The target is a bacterial HicB-like antitoxin domain-containing protein.

Target sequence: MTKSYTYRTIIEPDGKFFHGYVPALSGCHTFGKTIAETKRHLKDAIEVYIESLIQEKKIIPSDASFESFETVSFPYPHKVYA

Starting antibody Fv, with heavy (HC) and light (LC) chains each numbered sequentially: VH: QVQLQQPGTDLVKPGASVKLSCKASGYGVDRFFMHWVKQRPGQGLEWIGNISLRYGGVNQNEKFKNKATLTVDKSSSTAYMHLSSLTSEDSAVYYCAIPNGDHNYWGQGTTLTVSS VL: DIVMTQSQKFMSTSVGDRVSVTCKASQNVRNFLAWYQQKPGQSPKALIYSASTRHSGVPDRFTGSGSGTDFTLTISDVQSEDLTEYFCEQTGHLPFTFGGGTKLEIK

Folding the sequences together gives this model.
């Protein structure tokens, strides 16, 4: 029997790299040169994080959050460069 | 249980190159990044970079981009750091480490001496 | 690069005391902050990760606190084996950077 755990991940630009982290798993994060690479690294990071919690018989956090994106617009003075 | 094995010392001449090794062992160890850290007396600890043991992807401190090259032999989970154009400033202890939360492992360090 | 400052290079204390080692980041590193202990001639040993989570096997007298830019490692009931050097490390931004270290000495 396989038990699956699903978590939201956030990947942000950080200079020429990307920083990926898992909001529901404090301290679970990684880096990569592309979004795709960072996503792969995050999967590995989640696996070792959960494995550690299982070995220590700790509660495994769940992630039941919903996300949405909202756009708002304001009048804004801006400069137009050539 | 993860173990990191490094050679203890290396003595090299200025201008030469050296390839430092770090063999990682343990179940599932390839899911980790191997990190390299330089320690000189009075200069503290410097992060050189890391490499994915599974994928070979490198994140490297720009300070070391022309000094250090990180590679991995994925089949043996052995990480390598090639240091070029050695000077006395490169004399240090070089650690490999897996500092991944509660999976925090350090090699014994390789003491590199660059002496004419 | 994010500069990690441990303003006290040396701190004097006595066995049984409570001592606090501080670490300040030049930019927000959230909770991506670790504390290490290093004894002479040895590799660093992890004490705290995620600013406040104690590594397995680390005594309860070691406590990490803070977030953002200001962090503290507190050692309660200091033992003789604790009179050594402590480093913070931020892992929230590349390149990772270490504090300069704080050495605890007998008063």
């Amino acid at each position: 029997m396989t038990k699956s755990y699903t978590y939201r991940t956030i990947i942000e630009p950080d200079g020429k790299f990307f920083h990926g982290y898992v909001p529901a798993l404090s301290g679970c994060h990684t880096f990569g040169k592309t979004i795709a690479e960072t996503k792969r690294h995050l999967k590995d990071a989640i696996e070792v994080y959960i494995e550690s919690l299982i070995q220590e018989k700790k509660i495994i956090p769940s992630d039941a959050s919903f996300e949405s994106f909202e756009t708002v617009s304001f009048p804004y003075p801006h400069k137009v460069y050539a | 249980q993860v173990q990191l094995q490094q050679p203890g010392t290396d003595l090299v001449k200025p201008g030469a190159s050296v390839k430092l090794s770090c063999k990682a062992s343990g179940y599932g160890v390839d899911r980790f990044f191997m990190h390299w850290v330089k320690q000189r007396p009075g200069q503290g600890l410097e992060w050189i970079g890391n490499i994915s043991l599974r994928y070979g992807g490198v994140n490297q401190n720009e300070k070391f981009k022309n000094k250090a090259t990180l590679t991995v032999d994925k089949s043996s989970s052995t990480a390598y750091m090639h240091l070029s154009s050695l000077t006395s400033e490169d004399s240090a202890v070089y650690y490999c480490a897996i500092p991944n939360g509660d999976h925090n492992y350090w090699g014994q360090g390789t003491t590199l001496t660059v002496s004419s | 690069d994010i500069v990690m400052t441990q303003s006290q290079k040396f701190m004097s204390t006595s066995v049984g005391d409570r001592v606090s080692v501080t670490c300040k980041a030049s930019q927000n590193v959230r909770n991506f902050l670790a504390w290490y202990q290093q004894k002479p001639g040895q590799s660093p040993k992890a004490l705290i990760y995620s600013a406040s989570t104690r590594h397995s096997g680390v005594p309860d007298r070691f406590t990490g606190s803070g977030s953002g830019t200001d962090f503290t490692l507190t050692i309660s009931d200091v033992q003789s084996e604790d009179l050594t050097e402590y480093f913070c490390e931020q892992t929230g931004h590349l390149p990772f950077t270490f504090g300069g270290g704080t050495k605890l000495e007998i008063k």

All structures and effects on binding here are computed from a model of the interface, and none is measured.

## Mutant 1

LC p.His93Trp seems to diminish predicted affinity sharply. In the starting design, this CDR-L3 histidine hydrogen bonds to target Asp14. With tryptophan the model cannot settle on a reliable binding arrangement, so there are no new contacts to inspect. Possibly the larger ring does not fit where the compact, polar histidine does. The starting design remains the reference.

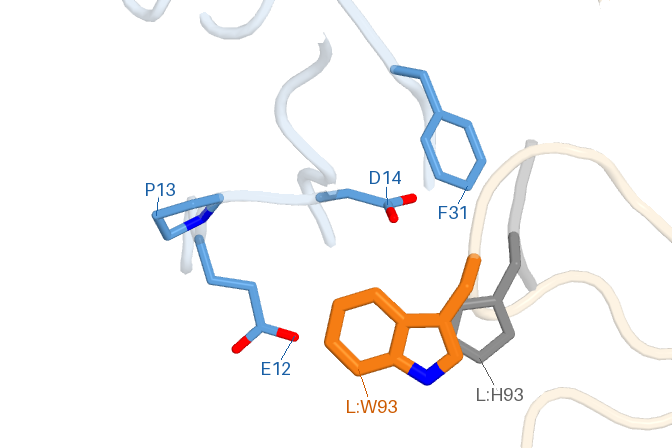
LC p.His93Trp near target Glu12, Pro13, Asp14 and Phe31, with the old side chain gray, the new one orange and target residues blue. The close-ups each come from a single predicted structure, whose polar contacts are dashed; the text goes by what most predictions agree on, which may be fewer bonds.

## Mutant 2

Relative to the reference, HC p.Gly57Glu strengthens the predicted association. Glycine at this CDR-H2 position only grazes target Glu37. Glutamate rests against that residue, forms a salt bridge with target Arg40 and hydrogen bonds to target His41. These new bonds probably outweigh the cost of placing a negative charge beside Glu37. This mutant becomes the reference.

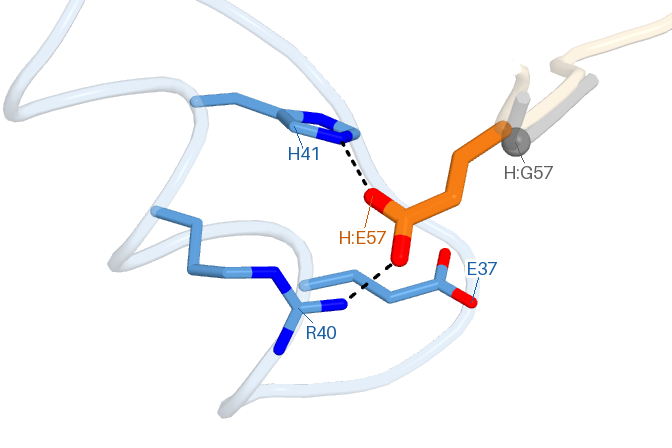
HC p.Gly57Glu with target Glu37, Arg40 and His41.

## Mutant 3

For the LC p.Ser50Glu mutant, predicted affinity stays level. The CDR-L2 serine hydrogen bonds to target Ser26 and the backbone of Gly27, and glutamate keeps these bonds while lying closer against the loop. Contacts also appear elsewhere, including HC His103 with target Glu56, but bring no clear benefit. The mutation is not kept.

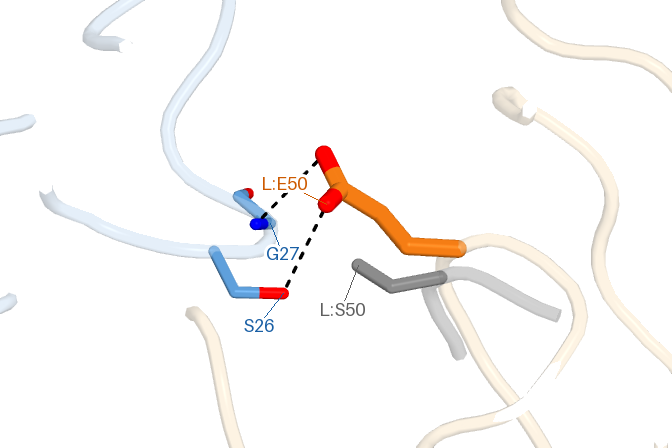
LC p.Ser50Glu with target Ser26 and Gly27.

## Mutant 4

Here HC p.Val58Asp raises predicted binding. Valine in CDR-H2 makes only marginal contact with target Lys33, whereas aspartate forms a salt bridge to it, along with a hydrogen bond from its own backbone. Pairing the lysine with an opposite charge likely explains the gain, even though LC Ser50 loses its bond to target Ser26 in this model. This is the new reference.

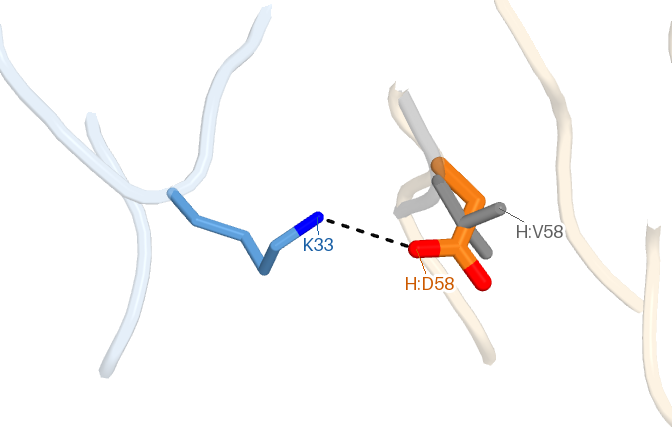
HC p.Val58Asp with target Lys33.

## Mutant 5

If HC p.Phe33Ser and HC p.Pro99Asn are engineered in together, the target is predicted to find the antibody a tighter partner. Phe33 in CDR-H1 leans on target His41, a contact serine gives up. Neither proline nor asparagine at position 99 in CDR-H3 touches the target consistently.

The gains are in other residues: HC Ser52 now meets target His41, while HC Asn100 hydrogen bonds to the backbone of target Ala45 and lies against Tyr49. LC Arg30 loses its bond to target His19. Removing a bulky ring and a rigid proline may let the loops settle differently, but neither mutation can be credited alone. Both go into the reference.

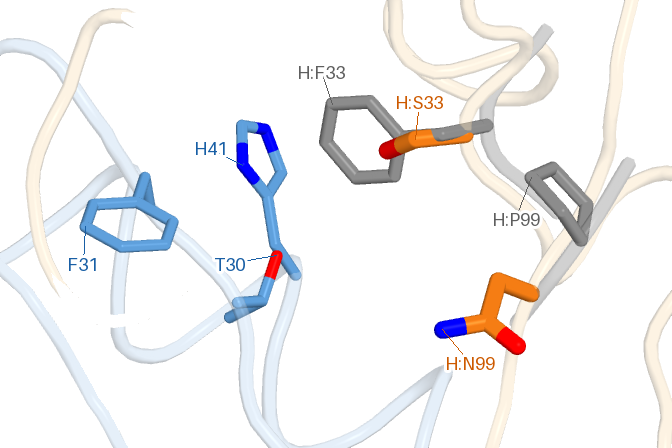
HC p.Phe33Ser and HC p.Pro99Asn with target Thr30, Phe31 and His41.

## Mutant 6

LC p.Thr91Val with LC p.Phe96Lys seems to leave predicted affinity intact. Both are in CDR-L3. Valine lacks threonine's hydroxyl, so a hydrogen bond to target His29 becomes simple packing. Lysine only brushes target Phe31, which the phenylalanine sits against. These contacts appear dispensable, although the pair could hide offsetting effects. Neither mutation is kept.

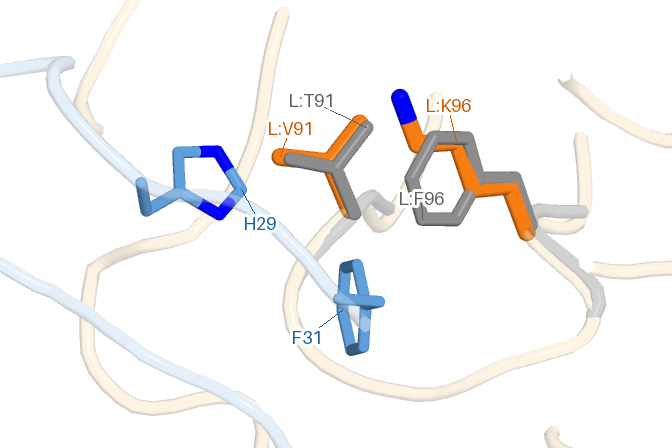
LC p.Thr91Val and LC p.Phe96Lys with target His29 and Phe31.

## Mutant 7

Compared with the reference, HC p.Glu57Asp does not alter the predicted association. The shorter acid still makes the salt bridge to target Arg40 and the hydrogen bond to His41, and still sits near Glu37. HC Ser52 and HC Asn59 lose some packing at no evident cost. The carboxylate seems to matter more than its exact reach. Glu57 stays.

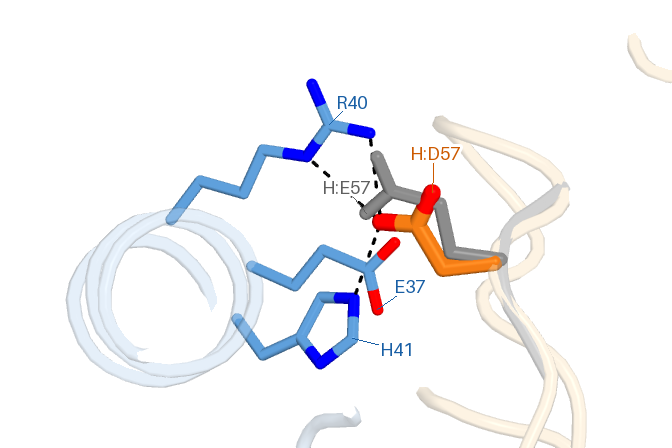
HC p.Glu57Asp with target Glu37, Arg40 and His41.

## Mutant 8

With LC p.Arg30Ala and LC p.Phe96Gly combined, predicted affinity holds level. Arg30 in CDR-L1 forms a salt bridge with target Glu12 and both hydrogen bonds to and rests on Tyr21. Alanine loses all of this, and glycine at 96 loses contact with target Phe31. The contacts do not explain why so much can be removed so cheaply. The reference is unchanged.

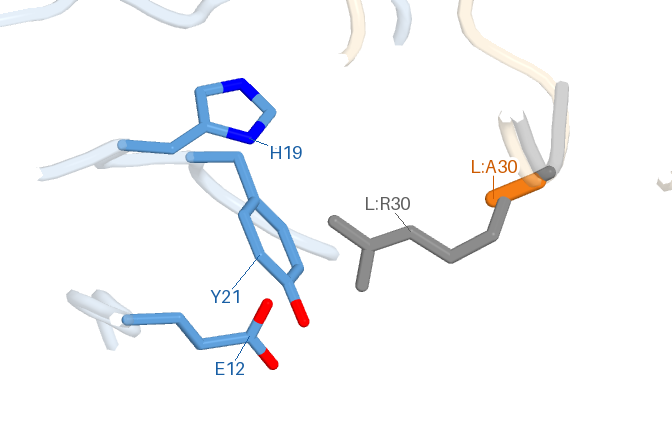
LC p.Arg30Ala with target Glu12, His19 and Tyr21.

## Mutant 9

HC p.Asn59Phe lowers predicted binding. The CDR-H2 asparagine nestles against target Phe17 and Phe31 and hydrogen bonds to the Phe31 backbone. Phenylalanine loses that bond and spreads onto target Gly32 and Lys33. Elsewhere, HC Ser52 leaves target His41 and HC His103 loses its bond to target Ser52, while LC Arg30 regains target His19. The ring may be too bulky here, shifting the rest of the interface. Asn59 stays.

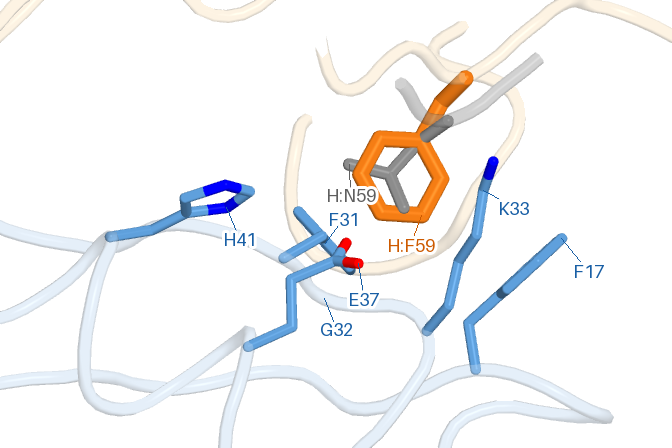
HC p.Asn59Phe with target Phe17, Phe31, Gly32 and Lys33 among the surrounding residues.

## Mutant 10

If HC p.Asn59Asp is introduced, the target is expected to find the antibody an unchanged partner. Aspartate, about the size of asparagine, stays against target Phe17 and Phe31 and also touches Gly32. It too lacks the bond to the Phe31 backbone, which suggests that phenylalanine's problem is size more than the missing bond. The mutation is not carried forward.

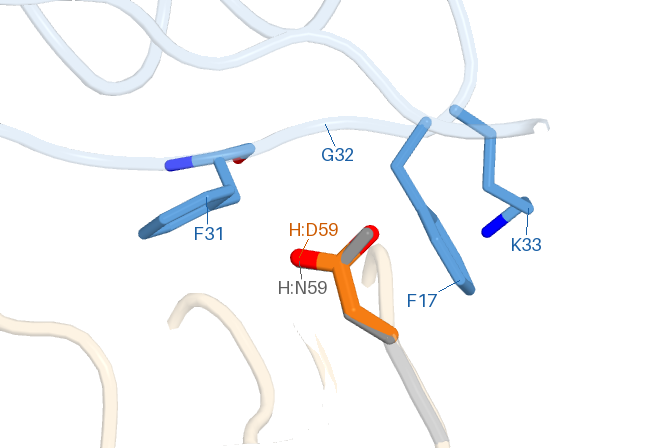
HC p.Asn59Asp with target Phe17, Phe31, Gly32 and Lys33.

## Mutant 11

LC p.Phe96Ile appears to leave modelled affinity where it is. Unlike the aromatic ring, isoleucine makes no lasting contact with target Phe31. This single mutation supports what the lysine and glycine double mutants imply: the ring contributes little, perhaps because LC Leu94 and HC Asn59 also cover target Phe31. The reference keeps Phe96.

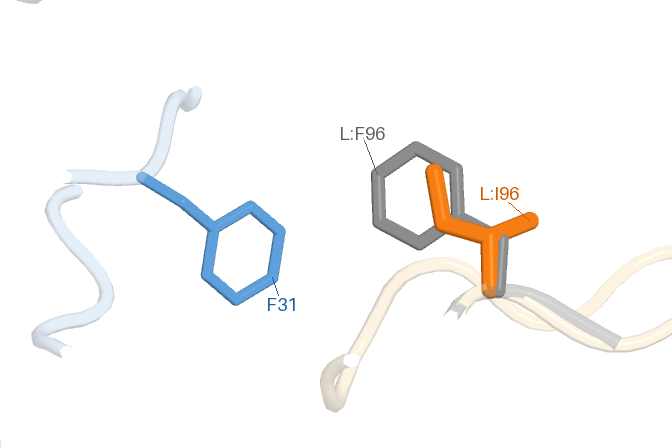
LC p.Phe96Ile with target Phe31.

## Mutant 12

Relative to the reference, HC p.Phe32Tyr plus LC p.Ser50Thr makes no real difference to the predicted association. Tyrosine in CDR-H1 rests on target Val48 just as phenylalanine does, with no new bond from its hydroxyl. Threonine keeps the hydrogen bond to target Ser26 but drops the one to the Gly27 backbone. Both are conservative swaps, and neither is adopted.

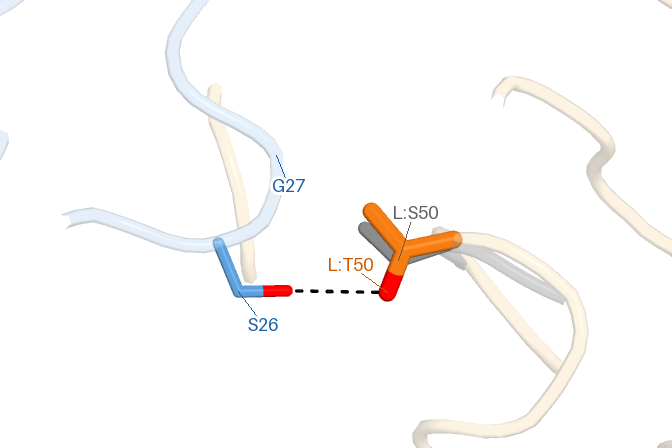
LC p.Ser50Thr with target Ser26 and Gly27.

## Mutant 13

For the LC p.Gly92Gln mutant, computed affinity stays level. This CDR-L3 position hydrogen bonds to target His19 through its backbone, which glutamine can do as well as glycine. The added side chain finds no steady partner, and neighboring LC Thr91 loses its bond to target His29 without apparent penalty. Gly92 stays.

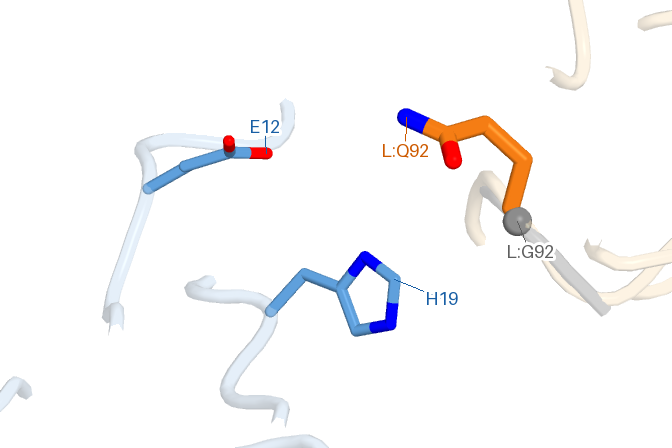
LC p.Gly92Gln with target Glu12 and His19.

## Mutant 14

Here LC p.Thr91Ile keeps predicted binding steady. Like valine earlier, isoleucine trades the hydrogen bond to target His29 for nonpolar contact, this time without a second mutation to complicate the reading. Polar and nonpolar branched side chains apparently serve about equally well. The reference keeps Thr91.

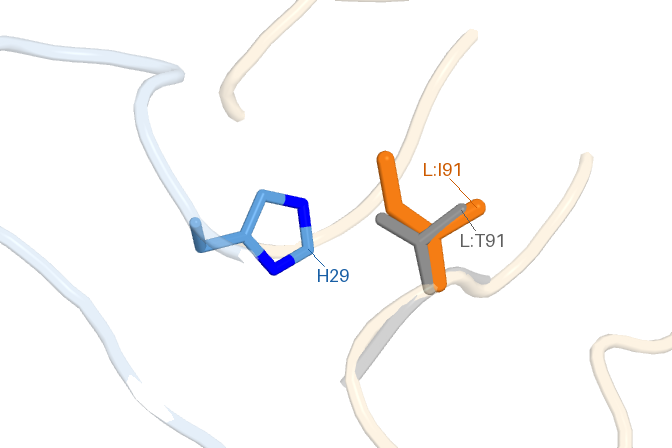
LC p.Thr91Ile with target His29.

## Mutant 15

If HC p.Glu57Trp is engineered in, the target is predicted to find the antibody a looser partner. Tryptophan lies across target Glu37, Arg40 and His41, but the salt bridge and hydrogen bond are gone, and HC Asn59 loses its packing against target Phe31. Since both acids do better than glycine or tryptophan, this site probably rewards charge pairing more than covered surface. Glu57 is retained.

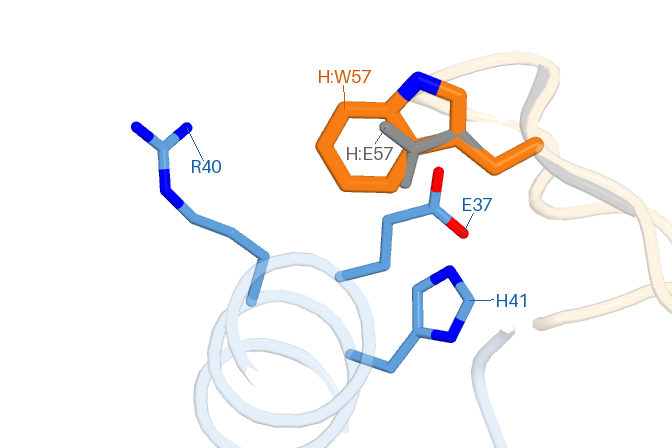
HC p.Glu57Trp with target Glu37, Arg40 and His41.

## Mutant 16

HC p.Tyr27Leu seems to leave predicted affinity intact. The CDR-H1 tyrosine rests on target Glu51, while the smaller leucine only skims Glu51 and Gln55. Loosening this contact costs nothing evident, so it is probably a minor one. The reference does not change.

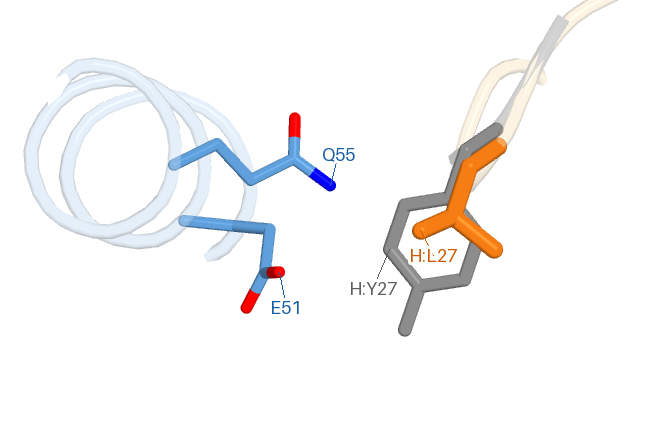
HC p.Tyr27Leu with target Glu51 and Gln55.

## Mutant 17

Against the reference, HC p.Tyr27Phe does not shift the predicted association. Phenylalanine keeps the ring against target Glu51 and also reaches Gln55. Taken with leucine, this suggests that neither the hydroxyl nor the ring is essential. Tyr27 stays.

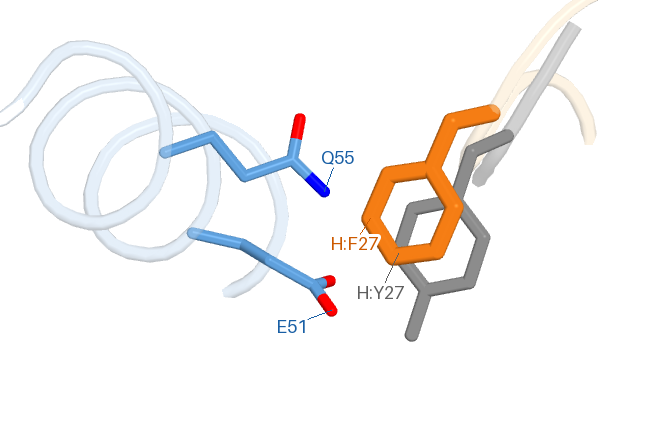
HC p.Tyr27Phe with target Glu51 and Gln55.

## The resulting design

The best design overall is mutant 5, carrying HC p.Phe33Ser, p.Gly57Glu, p.Val58Asp and p.Pro99Asn with the original LC. It is predicted to bind far better than the starting design, and its interface is modelled with confidence.

Final sequence: VH: QVQLQQPGTDLVKPGASVKLSCKASGYGVDRFSMHWVKQRPGQGLEWIGNISLRYGEDNQNEKFKNKATLTVDKSSSTAYMHLSSLTSEDSAVYYCAINNGDHNYWGQGTTLTVSS VL: DIVMTQSQKFMSTSVGDRVSVTCKASQNVRNFLAWYQQKPGQSPKALIYSASTRHSGVPDRFTGSGSGTDFTLTISDVQSEDLTEYFCEQTGHLPFTFGGGTKLEIK

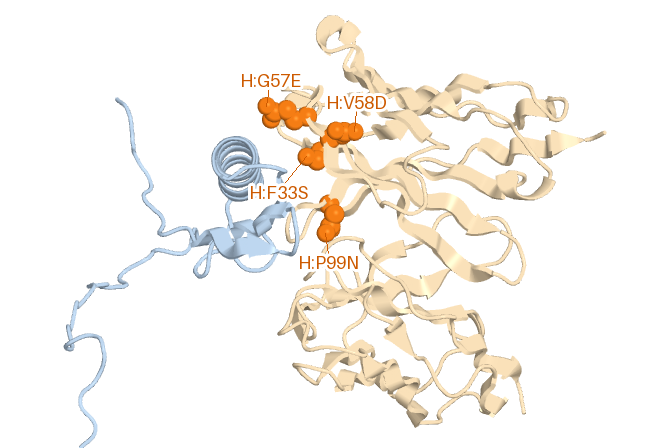
The whole final complex, with the target pale blue, the binder pale orange and side chains that differ from the start as orange spheres.

## What this target wants

The predictions most clearly favor acids in CDR-H2: glutamate or aspartate at HC 57 facing target Arg40 and His41, and aspartate at HC 58 facing target Lys33. They also favor a compact asparagine or aspartate at HC 59 against target Phe17 and Phe31, histidine at LC 93 beside target Asp14, and HC Ser33 with Asn99 as a pair.

In the final model, HC Arg31 and Arg54 pair with target Asp44, with Arg31 also reaching Glu47. LC Phe32 lies against target His19, Tyr21 and His29, and LC Leu94 against target Phe17 and Phe31. These residues are never mutated, so their importance is inferred from contacts alone.

HC 27 and 32 and LC 30, 50, 91, 92 and 96 tolerate the replacements tried, some only tested in pairs, with no predicted gain. What the predictions advise against is a large aromatic ring where a smaller polar residue meets the target: tryptophan at HC 57, phenylalanine at HC 59 and, above all, tryptophan at LC 93.